User: The target is a DUF2493 domain-containing protein from Actinomycetes, possibly just one domain of it: MRILITGSRTWTDTATVRDALTAVWHPKNVLLVGCAAGADTLAEACWTHWGGDVEQWPADWTGSCGRSCPPGHRRVRRGRSICPRAGQIRNLAMVSAGPDLCLAFIRDRSRGATHCAGWAELAGIPTRVWRV

The starting binder is an antibody Fv: VH: QVQLLESGAELARPGASVKLSCKASGYTFTKHWMQWVRQRPGQGLEWIGAIKPSNGNTRYSQKFKGKATLTADTSSSTASMQLSSLASEDSAVYYCARLDSDKFYWGQGTSVTVSS VL: DIQMTQSPSSLSASLGGKVTITCKANQDIDESLAWYQHKPGKGPRLLIYYADILVSGISSRFSGSGSGRDYSFSISNLEPEDAATYYCLQLAEDPQTFGGGTKLEIK

A model of the two together, with the target as the first chain:
């Protein structure tokens, strides 16, 4: 079973993440994580501590923009040109990879995690959401 | 190109069951979730549930648990929905759909009419 | 459940014109909203997701905007093929819920 993890970059409740992962633990299950701060990092750390396998899906912040990006939308961060939609694009790719389950950890209705959970539901993926 | 072809119109009596089918072509049937939506006359769209054909996993809206049963046959690339205990409020057009990459594909719809 | 109030329920417009359709949620949905086109005898067609992201291959005459609870969808330079019913869909909270629809006629 391939399990999509999404969540807020500000998520800090490790126990909630651990309890959710415990309920779906199996050595053959694989986590798909976006490598962001917060929920992604906590989930990856917990799963790999148990010896579980992880697929990493980092956003390509400095890569070329696709056709979904409007002209002139790129921003400069720490001296690099970035695409501010790179996280959304990565989330769409993870959902399109066809995971069996989505676990979403959403703090303060953060945009990225809410969008990813909603897109997973649009794709028909069972989605469990924790909100704070 | 993905195409979803749904089965033909159904006319049924209250209390009966019908089985609707949705045949996929153009892409790998087993990889992606297949979803079902209905539209009752004069109403908006309602989401029913979804199935992942490779493993048979299903997800249902709470409203349709016990009403709809989703199955898939990977050898024929066909997803099916059985509607049981039909009532007049189940008269609707039923659509199958799937998301593949960033494109959403829909069947043409199957009309179900339940009349006493 | 999140309720989506879509307005107007119907409207009529001239070729080459512009129309705007709105959806209001009963709570903040954080831009987790999609727009669908539905024509009789065909399945719905996804146009926009995440409030303002146009699906690949959909004309730039379609656009979406909004935040929080209030969202808009517009069609510019109307063509005869735009005659359809349009729906918003919230994706923020299970169960996903559609707006009531807007029937657009081209005159």

Where is the site?

Model: It spans a helical face including T114, H115, W119, E121 and L122, neighboring helix residues L92 and S96, and loops bearing D100, R109 and G124. Binder residues are marked HC (heavy chain) or LC (light chain), numbered sequentially along each chain; unmarked residues are the target's. However plausible, all structures and binding effects here are computed, not measured.

User: What does LC D30G + LC Y49I do to the starting design?

Model: It is predicted to be beneficial and becomes the parent sequence. In CDR-L1, LC D30 rests against R111, whereas glycine only grazes R109 and R131. Framework position LC 49 keeps W119 and trades L92 for L122, a hydrophobic partner suited to isoleucine. The whole pose shifts, so neither replacement can take the credit.

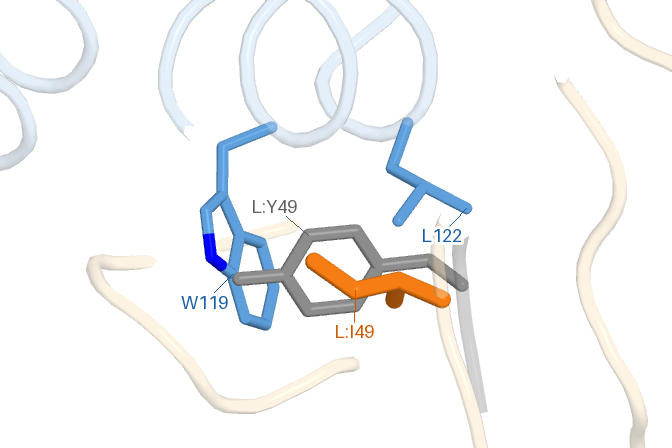
LC Y49I beside W119 and L122, with the old binder overlaid on the new pose, old side chain gray, new orange and target residues blue. Throughout, dashed lines are the polar contacts of just the one model drawn; a bond that most other predictions lack is treated as absent in the text.

User: And LC E31D + LC I53R?

Model: Computed binding goes down sharply, and the parent sequence stays. LC E31 has no steady contact, and LC I53, in CDR-L2, only brushes R111. The candidate has no reliable pose, and such light contacts don't explain why.

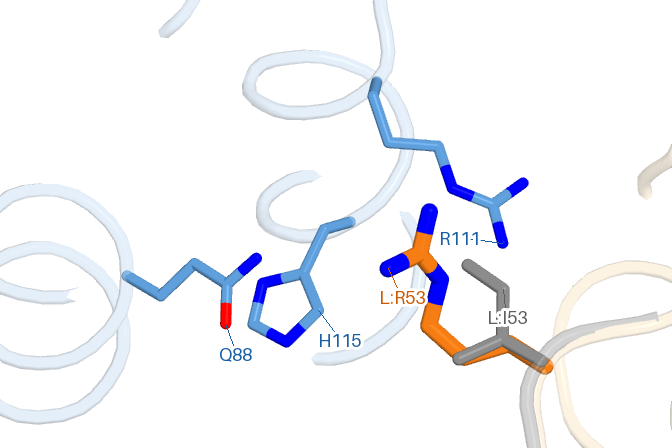
LC I53R near Q88, R111 and H115, overlaid on the parent's pose.

User: What about HC L99P + LC S32D?

Model: A large predicted loss, so neither is kept. HC L99, in CDR-H3, sits against W119 and A123, while LC S32 skims E121 and R131. The candidate cannot be placed confidently. Proline may distort the loop, or aspartate may repel E121.

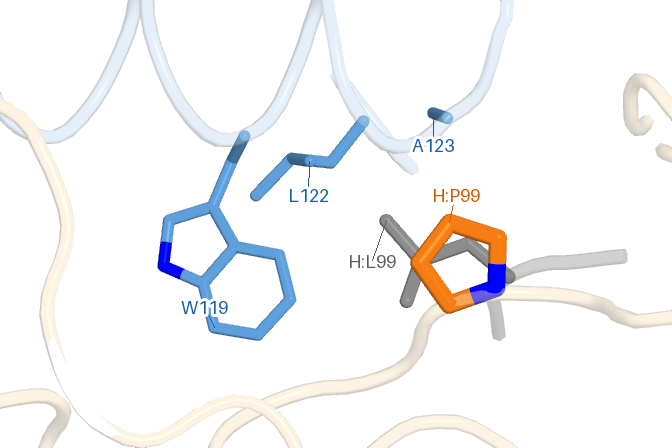
HC L99P with W119, L122 and A123.

User: How does HC W33Y + LC I49Y fare?

Model: It is predicted to be neutral, leaving the parent sequence unchanged. In CDR-H1, the smaller HC Y33 still covers G124, I125 and P126 but loses tryptophan's D100 contact and hydrogen bond to the P99 backbone. LC Y49 adds G118 to W119 and L122. These changes may offset each other.

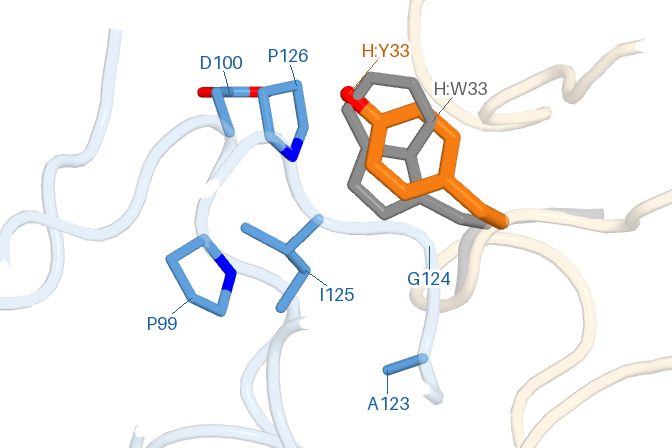
HC W33Y near P99, D100 and G124 to P126.

User: And HC F104V + LC I49Y?

Model: This is predicted to strengthen binding, and both carry forward. In CDR-H3, HC V104 settles against L122, which phenylalanine hardly reaches. LC Y49 again adds G118 and now hydrogen-bonds to W119, while LC S32 gains a hydrogen bond to E121. A compact side chain and a ring may fit well together around L122.

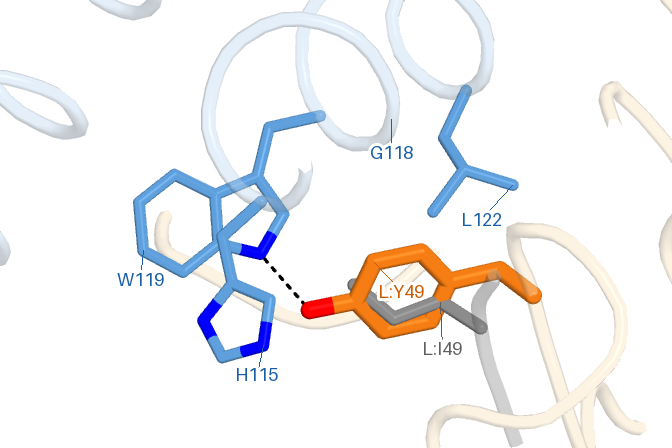
LC I49Y with H115, G118, W119 and L122.

User: What happens with LC S32L + LC Y49F?

Model: Computed binding holds about level, and the parent sequence stands. Leucine exchanges the hydrogen bond to E121 for contact with T114. Phenylalanine cannot hydrogen-bond to W119 but keeps the ring's packing and adds H115, suggesting that the ring matters more than its hydroxyl.

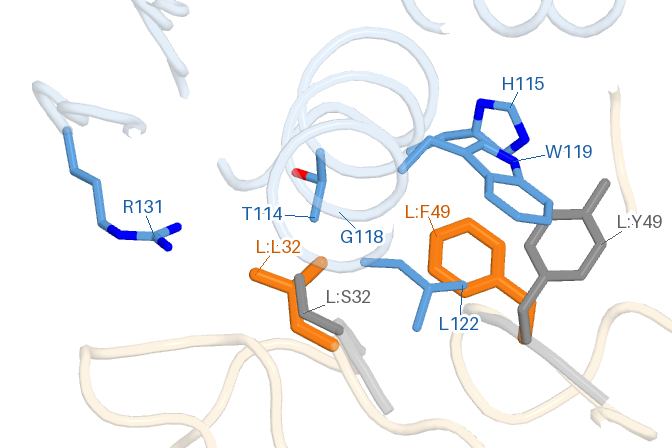
LC Y49F + LC S32L near T114, H115, W119 and L122, with the old binder overlaid on the new pose.

User: LC S32R + LC L91Y?

Model: The pair is predicted to impair binding and is dropped. LC R32 forms a salt bridge with E121, and LC Y91, in CDR-L3, touches L122 as well as E121. However, LC Y49 loses its hydrogen bond and LC L46 leaves L122. The added bulk may unsettle its neighbors.

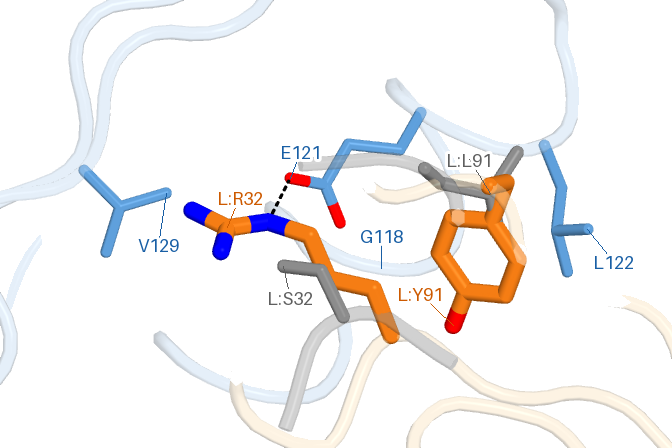
LC L91Y + LC S32R with G118, E121 and L122.

User: What about LC Y49V + LC Q96R?

Model: Computed binding goes down, so the parent sequence remains. In CDR-L3, LC R96 hydrogen-bonds to the backbone of E121, a residue glutamine only grazes. Valine retains L122 but gives up G118 and W119, so it may be too short to span this patch.

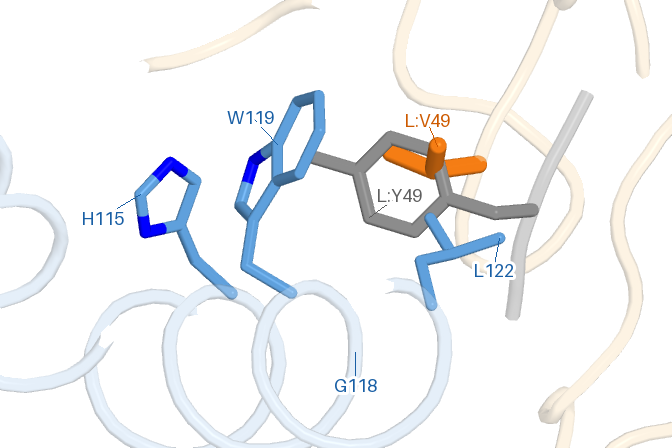
LC Y49V with H115, G118, W119 and L122.

User: And LC G30E + LC Y50D?

Model: This is predicted to be strongly deleterious and is discarded. In the parent sequence, the LC G30 backbone hydrogen-bonds to R131, while LC Y50, in CDR-L2, lies against T114 and bonds to R109 through its backbone. No dependable pose emerges. Losing glycine's flexibility or the tyrosine side chain could be responsible.

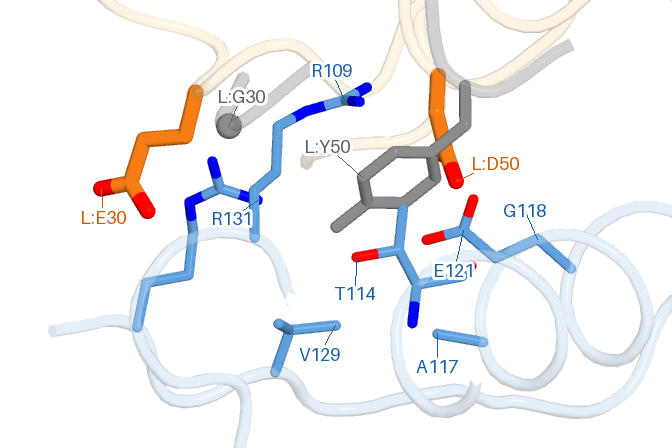
LC Y50D + LC G30E near R109, T114 and R131, overlaid on the parent's pose.

User: How about HC W33D + LC Y49I?

Model: It is predicted to weaken binding greatly, and neither carries forward. HC W33 bonds to P99 and covers G124 to P126, and LC Y49 spans G118, W119 and L122; the candidate's pose is uncertain. Since isoleucine is tolerated earlier, suspicion falls on aspartate, small and charged beside a largely nonpolar loop.

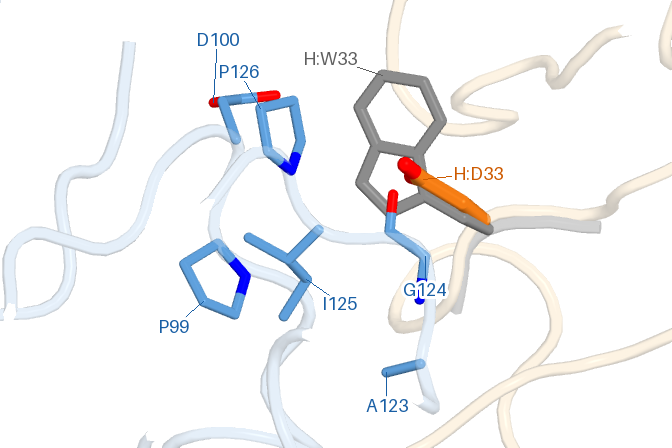
HC W33D near P99, D100 and G124 to P126, overlaid on the parent's pose.

User: LC Y50K + LC Q96S?

Model: The predicted loss is large, and the parent sequence holds. Again no pose is trustworthy. LC Q96 scarcely meets E121, so the likelier cause is removing the tyrosine that rests on T114, though the effects aren't separated.

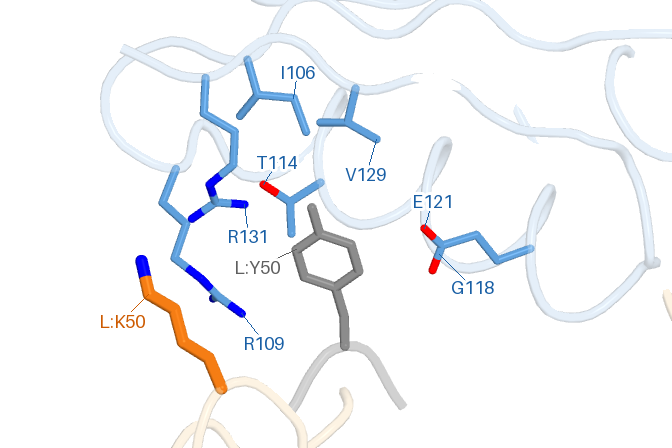
LC Y50K near R109, T114 and E121, overlaid on the parent's pose.

User: What does HC H32L + HC L99V do?

Model: Computed binding goes up, making this the parent sequence. HC L32, in CDR-H1, keeps histidine's contact with S96. HC V99 adds W119 to leucine's L122 and A123, and HC D102 gains contact with L92. Valine may nest better in this hydrophobic patch, although either replacement could contribute.

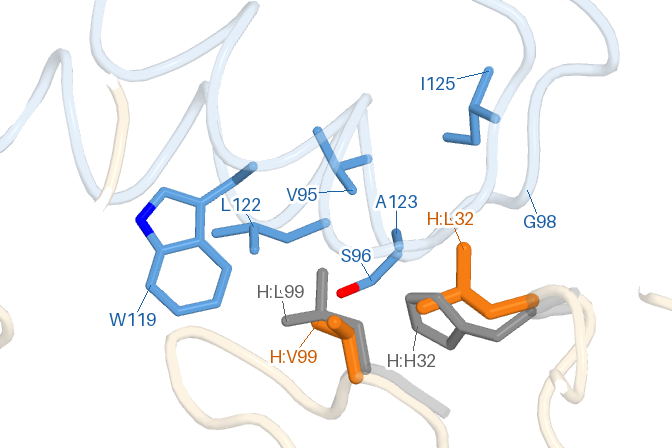
HC L99V + HC H32L with S96, W119, L122 and A123.

User: And HC W33Y + LC I53N?

Model: It is predicted to improve binding, and both are kept. HC Y33 retains only G124, losing I125 and P126. LC N53 hydrogen-bonds to T114, which isoleucine merely brushes, and LC Y50 trades R109 for I106. The polar match with T114 plausibly helps, but no candidate isolates it.

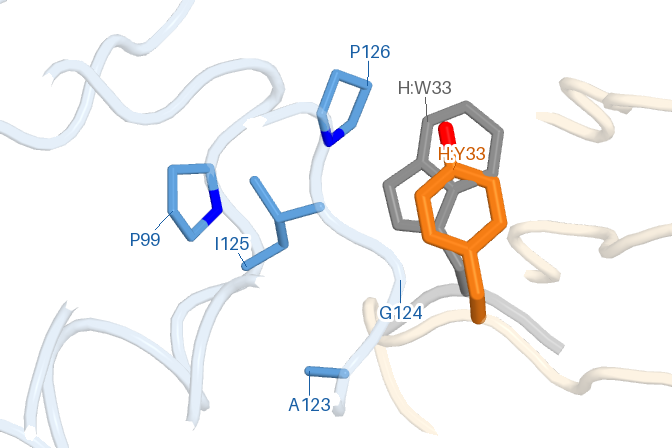
HC W33Y with G124, I125 and P126.

User: What about LC A34Q + LC Y50F?

Model: Computed binding drops steeply, so the parent sequence stays. LC F50 adds A117, G118, E121 and V129 to I106 and T114, while LC Q34, in CDR-L1, grazes E121 and, like alanine, L122. Meanwhile HC Q35 loses its hydrogen bond to the L122 backbone, HC V99 leaves W119 and HC D102 leaves L92. Local gains may come at the heavy chain's expense.

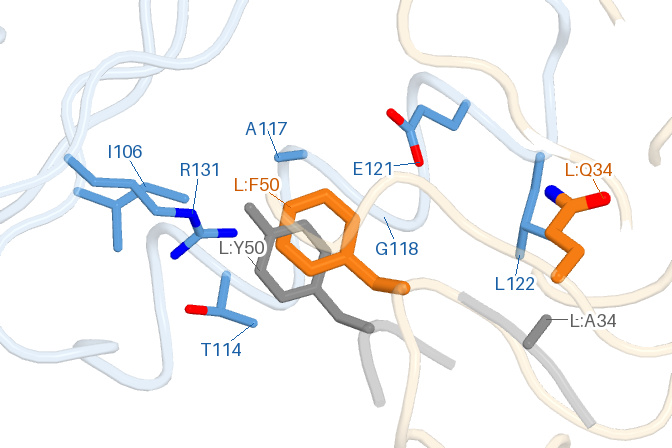
LC Y50F + LC A34Q with I106, T114, E121 and L122.

User: HC S101D + LC N53R?

Model: The predicted effect is neutral, and neither is adopted. In CDR-H3, HC D101 skims L92, S96 and W119, just as serine does. LC R53 keeps the T114 hydrogen bond, adds one to the R109 backbone and touches R111, but repulsion from those arginines may cancel the benefit.

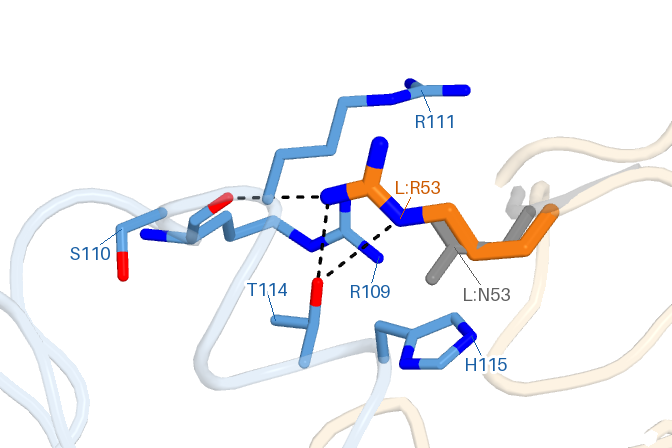
LC N53R with R109, R111 and T114.

User: Which design is best overall?

Model: The one with HC H32L + HC W33Y + HC L99V + HC F104V + LC D30G + LC I53N, and tyrosine restored at LC 49. Its modelled interface is confident, and its predicted gain over the start is large: VH: QVQLLESGAELARPGASVKLSCKASGYTFTKLYMQWVRQRPGQGLEWIGAIKPSNGNTRYSQKFKGKATLTADTSSSTASMQLSSLASEDSAVYYCARVDSDKVYWGQGTSVTVSS VL: DIQMTQSPSSLSASLGGKVTITCKANQDIGESLAWYQHKPGKGPRLLIYYADNLVSGISSRFSGSGSGRDYSFSISNLEPEDAATYYCLQLAEDPQTFGGGTKLEIK

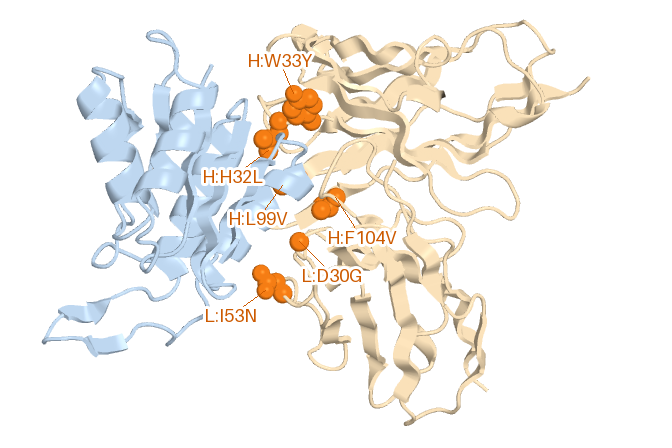
The final complex, target pale blue and binder pale orange, with side chains that differ from the start as orange spheres.

User: What does this target want from a binder?

Model: The predictions favor hydrophobic cover for W119 and L122: valines at HC 99 and HC 104, leucine at LC 46 and an aromatic ring at LC 49. They also favor tyrosine at LC 50 against I106 and T114, and an aromatic at HC 33 over G124.

Around that core, small polar side chains suit T114 and E121, supplied by LC N53 and LC S32. HC Q35, HC K52 and HC R59 hydrogen-bond to the target's backbone, and salt bridges pair HC K52 with D100, LC D52 with R109, and LC D28 and LC E31 with R131.

Since replacements come in pairs, blame is tentative, but the predictions argue against replacing LC Y50, proline at HC 99, aspartate at HC 33, and added bulk at LC 34 or LC 91. Extra contacts alone do not ensure better computed binding.